# Side-chain requirements for a minibinder against holo-[acyl-carrier-protein] synthase

The site on holo-[acyl-carrier-protein] synthase from *Corynebacterium efficiens* posed a mixed chemical problem: carboxylates, nonpolar side chains and exposed loop backbone lay close together, and a 94-residue helical minibinder had to accommodate them all. Every complex described here was modelled, and every binding outcome was a prediction rather than a measurement.

Target sequence: MISIGTDLVHIPAFADQLAQPGSSFMDVFGAGERRLASRRAGNRNAEHLAGRWAAKEAFIKAWSQAIYGQPPVIPEEDVQWALIEVRADRWGRVALDIAPSLDTQVRESIGDYTTSLSISHDGDYATAVCVLSYAVATENR

Starting binder: GLEELLEELKKLVRQLRAAKAKARADGDTDDDRAEIARLAEQFKAVHAKMLAALAAAERDNRHHHHDHDLAEYLRRMRVRLFQVRMVQWKILEN

In silico complex, binder last:
Amino acid sequence: MISIGTDLVHIPAFADQLAQPGSSFMDVFGAGERRLASRRAGNRNAEHLAGRWAAKEAFIKAWSQAIYGQPPVIPEEDVQWALIEVRADRWGRVALDIAPSLDTQVRESIGDYTTSLSISHDGDYATAVCVLSYAVATENR
Amino acid sequence: GLEELLEELKKLVRQLRAAKAKARADGDTDDDRAEIARLAEQFKAVHAKMLAALAAAERDNRHHHHDHDLAEYLRRMRVRLFQVRMVQWKILEN
């Protein structure tokens, strides 16, 4: 089975949210994401983080689509977004790293799964596509 | 406390989502826009209150307690606060 999630983030509007007083935008990003972000100049940092935010949203949407017709396992306001980490390899190719506690919840709902991720940005927008490949539950056998 | 303020913020997010859905269903009336604006202002007020409470607790722990478990709890609460704010922002943008 395959499910697909996408998200589109307006980078200037996202940057405005990050700039709010008392904002700690790094608090929703994992340690690996924080280390990579700290190596970028400020305005390139917003574009980078917007792409990672779009990726986290795309994953949640793909998971939601995989359980179409059922209530969300986790309501959006309860999602711990740092548990959905975007990793990059040495060549800049991105992948999702789902923390064990969230991974367990996903597997309980859809069985074994793998993720594929692509992030792009152009002009004022960052976008991400997440594809879930997952097993069909066997209880209908 | 902090948990209560966070739960209030989550309630406001659910209300805001419902108000946005209603607005899409009935053509985005003046009453819909007013209700959405009211909920957004309530969220802003509670968010500011929680942010101030977090900042105060962090300062107090640094000055008096030096409690590592409390520091980690407060860090996690700050993450949860920012996460709810981002969800609220996405609802308003859509």

Initially, binder helix 3 made most of the contacts, while basic residues on helix 1 faced target Glu76, Glu77 and Asp78. At each step, a script applied substitutions to the parent, meaning the best design so far.

## The middle of helix 3

The first step, E41A with Q83E and R85E, left the ranking essentially unchanged and was not retained. Binder position 41, on helix 2, made no persistent contact. Glu83 kept the hydrogen bond to target Trp81 backbone and exchanged that to Val79 for one to Ala82. Glu85 still bonded to target Gln17 but lost its backbone and the packing against Gln20. Opposing effects may have cancelled.

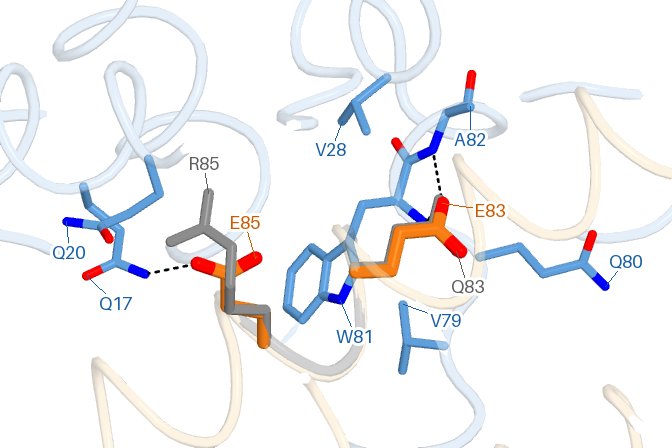
Q83E and R85E, with old side chains gray, new ones orange, and target residues, including Gln17 and Trp81, blue. Each close-up shows one of several predicted models, with close polar atoms joined by dashes; the text goes by what most predictions agree on, which may be fewer bonds.

Q83R with M86V ranked far worse, and the variant could not be placed reliably. In the parent, Gln83 lay against target Val28 and Trp81, while Met86 reached target Phe14, Gln17 and Trp53. A bulky cation and a short, branched residue plausibly fitted these largely nonpolar surroundings poorly.

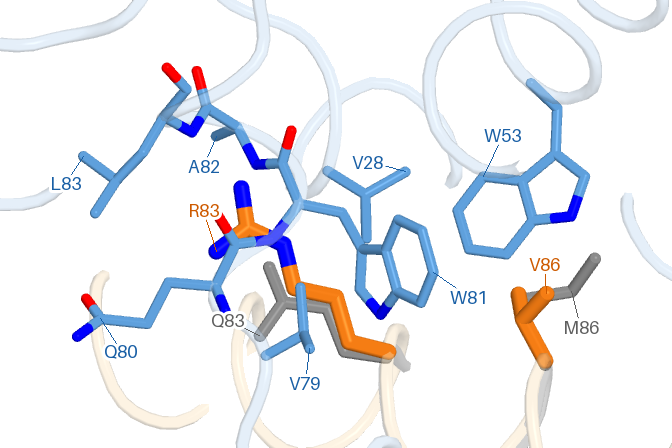
Q83R and M86V superimposed on the parent's pose, near target Val28, Trp53 and Trp81.

K10N, Q83I and M86T together were computed to be highly unfavorable. No dependable complex emerged. The substitutions removed the charge that paired binder Lys10 with target Asp78, the hydrogen-bonding amide of binder Gln83 and the reach of Met86, any of which could have mattered.

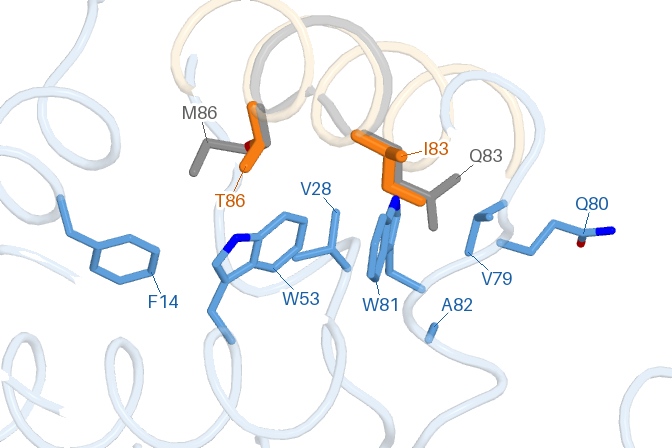
Q83I and M86T overlaid on the parent's pose, with target Phe14, Trp53 and Trp81.

With R78H, R85Q and V87F, the modelled interaction became much weaker and its geometry uncertain. The parent's Arg78 and Arg85 had bonded to the backbone of target Gly22 and Gln17, respectively. Shorter replacements may have failed to reach, while phenylalanine may have crowded target Glu76 and Glu77.

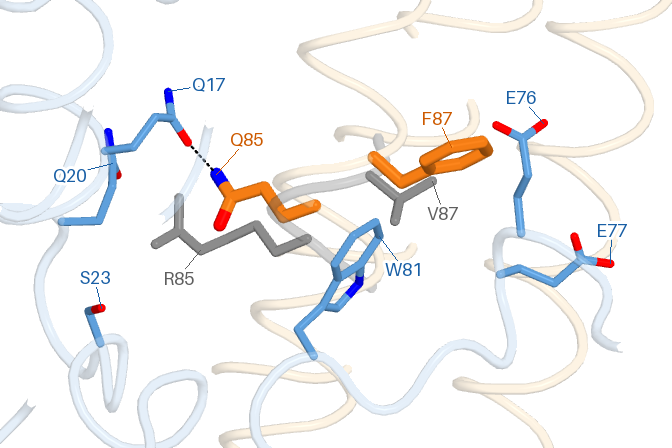
R85Q and V87F with target Gln17, Gln20, Glu76 and Glu77.

L51S with F82D ranked worse. Binder Phe82 had rested against target Ser23, Phe25 and Val28. Aspartate instead hydrogen-bonded to Ser23 and lay near target Asp27, suggesting that nonpolar packing had been traded for charge repulsion. On binder helix 2, Ser51 also lost leucine's glancing contact with target Pro21 and Gly22.

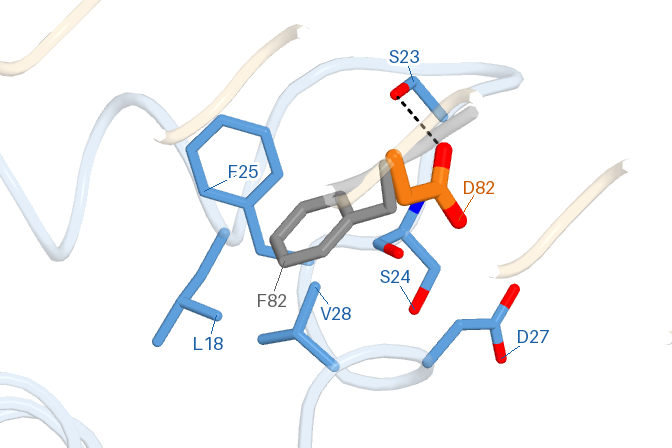
F82D among target Ser23, Phe25, Asp27 and Val28.

The pair F82R and Q83V was far inferior by the score and gave no trustworthy arrangement. Arginine might have complemented target Asp27, but it replaced an aromatic ring suited to target Phe25, and valine could not reproduce glutamine's side-chain hydrogen bonds.

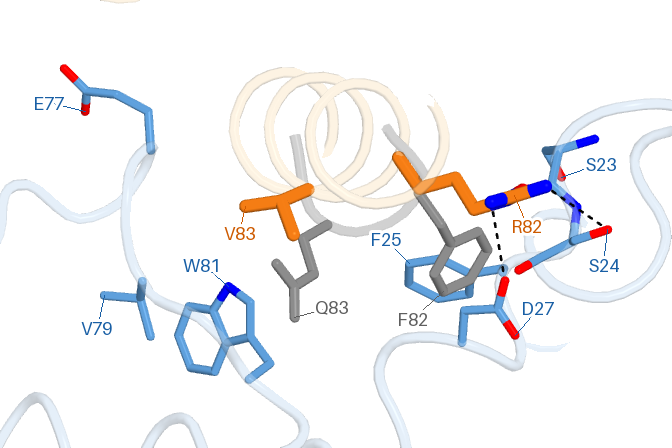
F82R and Q83V near target Phe25, Asp27 and Trp81.

Combining Q83M with R85Q also ranked far worse, leaving the binder's placement unresolved. Methionine offered roughly glutamine's size without its polar end, and position 85 lost length and charge. Both changes may have compromised bonds to the target backbone.

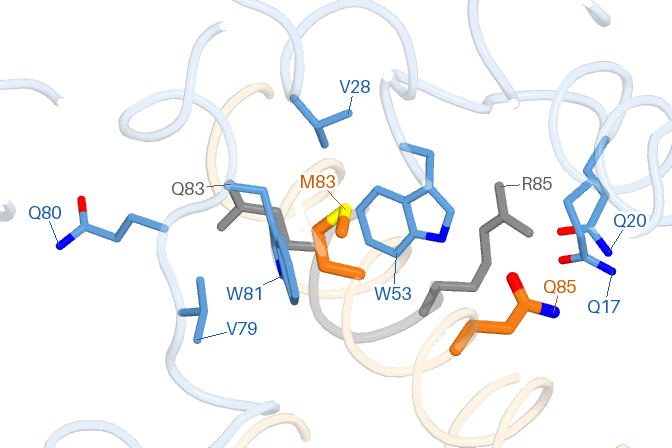
Q83M and R85Q with target Gln17, Val79 and Trp81.

## Helix 3 beside target Asp27 and Trp81

R75H with Q83E ranked better, and this variant became the parent. Binder His75 lay against target Asp27, whereas arginine had made no lasting contact. Glu83 again bonded to the backbone of target Trp81 and Ala82, and both it and binder Arg80 gained packing against target Gln80. A carboxylate is well suited to accepting hydrogen bonds from backbone NH groups, although this step did not separate the two substitutions.

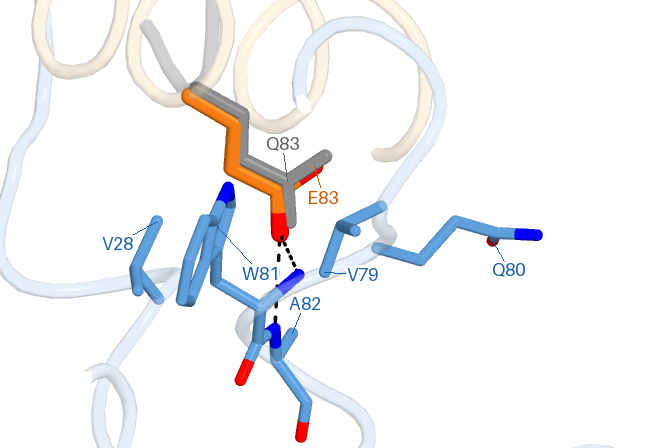
Q83E beside target Val28, Gln80, Trp81 and Ala82.

R17K, R78N and E83Y greatly weakened the modelled interaction. Binder Lys17 kept the salt bridge to target Glu77 but not Glu76, and Asn78 no longer reached target Gly22 or Ser24. Tyr83 found new packing against target Trp53 and Lys56 but made no backbone hydrogen bonds. The added packing apparently could not repay these polar losses.

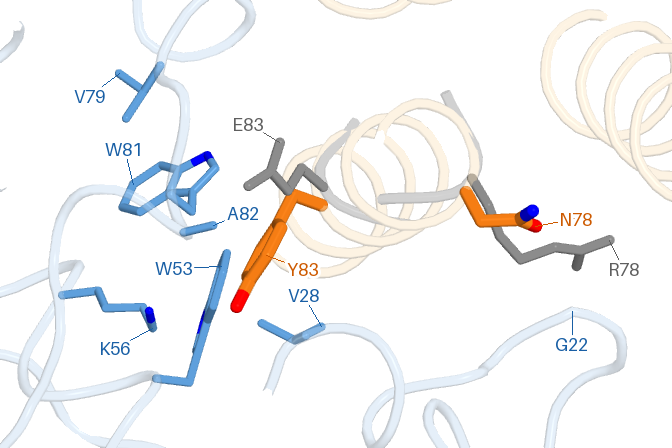
E83Y and R78N with target Gly22, Trp53, Lys56 and Trp81.

A step comprising V79Y, R80L and E83V was computed to be strongly unfavorable. Binder Tyr79 met target Asp27 and Val28, as valine had. Leu80, however, lost arginine's contacts with target Val79 backbone and Gln80, and Val83 retained only packing against target Trp81. Lost backbone recognition was again a likely cause.

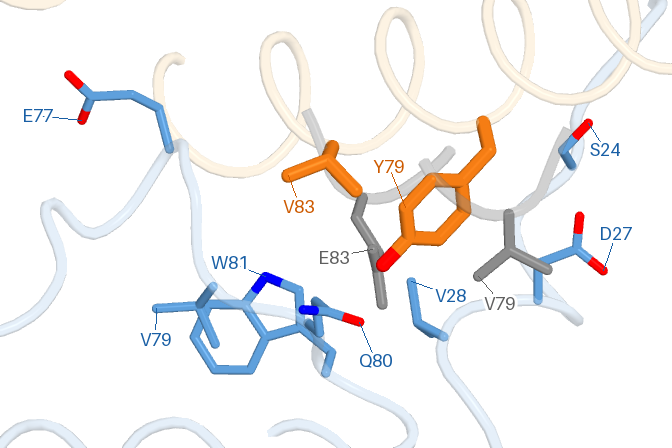
E83V and V79Y near target Asp27, Val28 and Trp81.

## The acidic patches and the Gln17 edge

K10N with K90Y ranked far below the parent, with no reliable binding geometry. Binder Lys10 and Lys90 had formed salt bridges with target Asp78 and Asp7, respectively. Neutralizing both probably cost attraction at separate acidic patches.

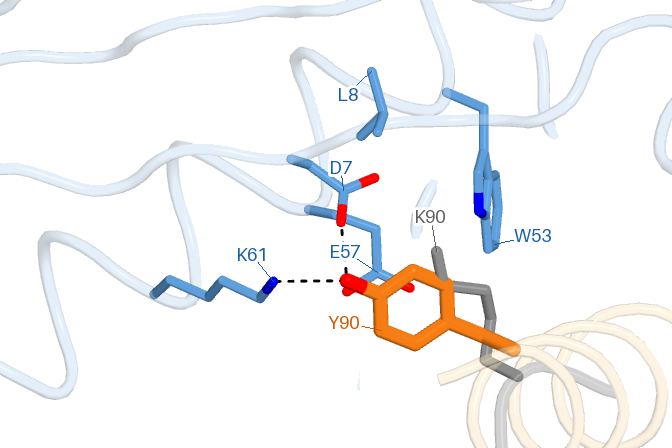
K90Y beside target Asp7, Leu8 and Glu57.

H75R with V87A was much inferior by the score. Binder Arg75 only grazed target Asp27. Val87 had fitted against target Glu76, Glu77 and Trp81, whereas alanine merely brushed Glu77, and binder Glu83 lost its bond to target Ala82. Because Arg75 had accompanied Glu83 without net harm in the first step, truncation at position 87 seemed the likelier cause.

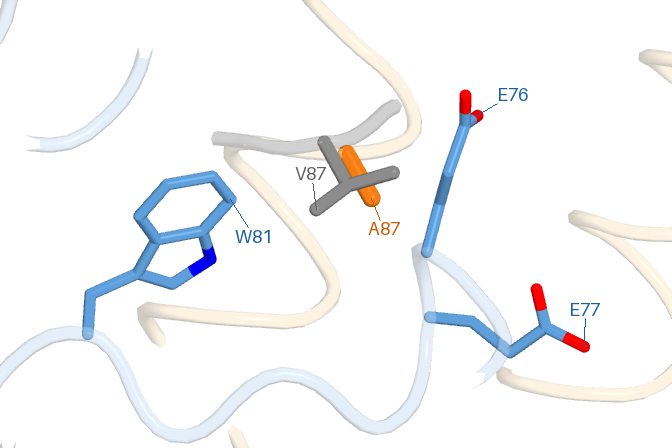
V87A with target Glu76, Glu77 and Trp81.

After L2I and R85E, the modelled interaction was weaker. Binder position 2 made no sustained contact in either form. Glu85 lost arginine's hold on target Gln17 backbone and Gln20, and binder Arg78 lost its bond to target Gly22. This supported the inference that R85E had masked a benefit from Q83E in the first step.

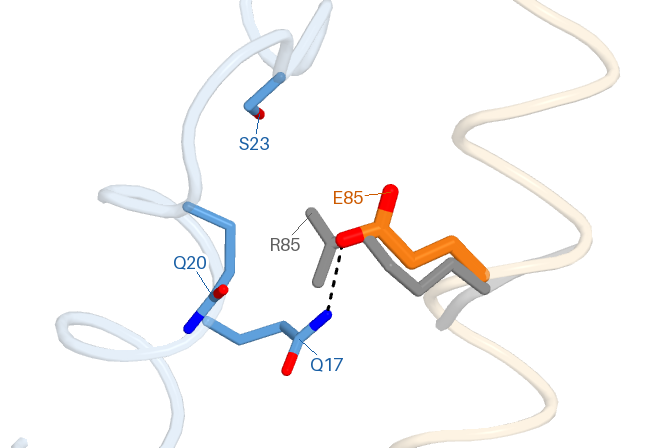
R85E near target Gln17, Gln20 and Ser23.

R17Q, E83Q and K90Y ranked far worse, and the complex was poorly defined. Glutamine at position 83 had been compatible with the starting interface, so suspicion fell more on the lost positive charges: binder Arg17 had paired with target Glu76 and Glu77, and Lys90 with target Asp7.

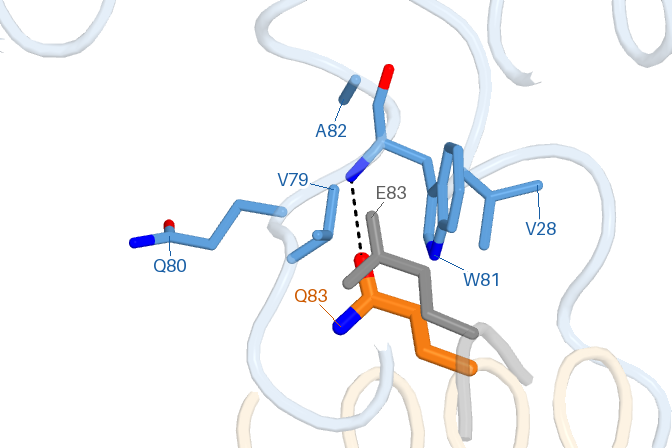
E83Q with target Val28, Trp81 and Ala82.

K10G with R85Q was computed to be unfavorable. Glycine gave up the salt bridge to target Asp78 and may have loosened binder helix 1, where Arg17 lost its bridge to target Glu77. Gln85, like glutamate, kept only a side-chain bond to target Gln17, suggesting that polarity alone could not replace arginine.

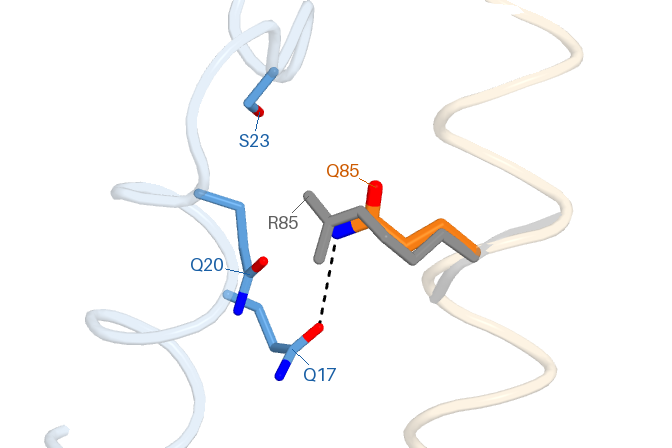
R85Q beside target Gln17, Gln20 and Ser23.

R38K, R76Y and K90R strengthened the modelled interaction, and all three were retained. Binder position 38 remained without persistent contact, while Tyr76 made a new but marginal contact with target Gln80. Arg90 kept the salt bridge to target Asp7, added one to Glu57 and bonded to the Leu8 backbone. Its broad guanidinium group, able to engage several acceptors at once, offered a plausible explanation, though K90R was not tested alone.

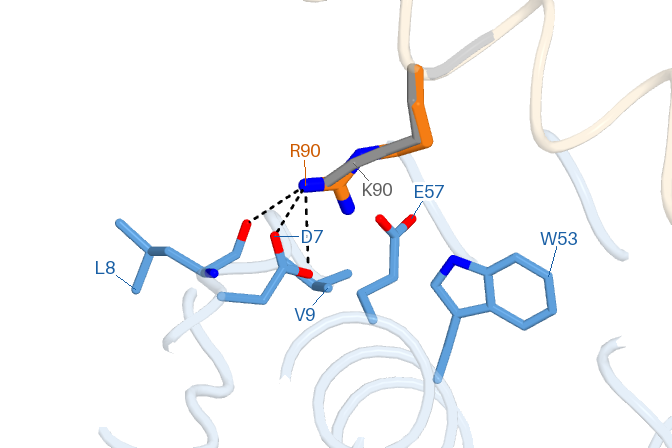
K90R among target Asp7, Leu8, Trp53 and Glu57.

## The interface as a whole

The best design carried R38K, R75H, R76Y, Q83E and K90R. It ranked far better than the starting binder, and its interface was predicted with confidence.

Final binder: GLEELLEELKKLVRQLRAAKAKARADGDTDDDRAEIAKLAEQFKAVHAKMLAALAAAERDNRHHHHDHDLAEYLHYMRVRLFEVRMVQWRILEN

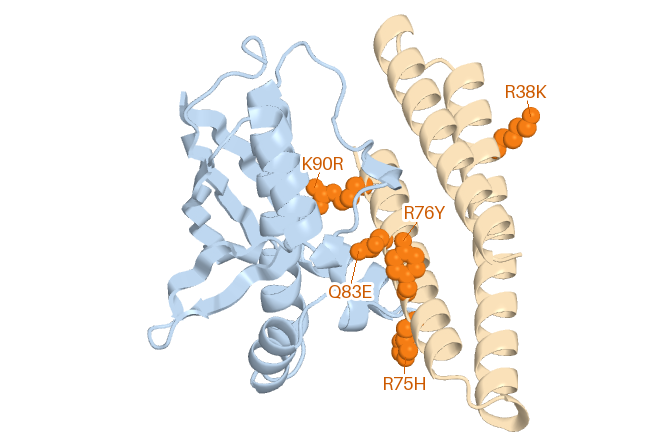
The final complex, with the target pale blue, the binder pale orange and side chains differing from the start as orange spheres.

The predictions favored a helix with nonpolar residues matched to the target's surface: Phe82 against target Leu18, Phe25 and Val28, Met86 against Phe14 and Trp53, and Val87 against Glu76 and Trp81. Binder Trp89 covered target Ala13 and Phe14 but was never varied.

Around this core, they favored side chains that bonded to target backbone, notably glutamate at binder position 83, where glutamine was also tolerated, and arginines at 78, 80 and 85. Long cations suited the acidic patches, with binder Lys10, Arg14 and Arg17 facing target Glu76 to Asp78, and Arg90 bridging target Asp7 and Glu57.

Variants ranked lower when they placed nonpolar, aromatic or basic residues at binder position 83, introduced charge at 82, shortened 86 or 87, or neutralized the interfacial cations. These were the changes the predictions suggested avoiding, although each was seen only in combination with other substitutions.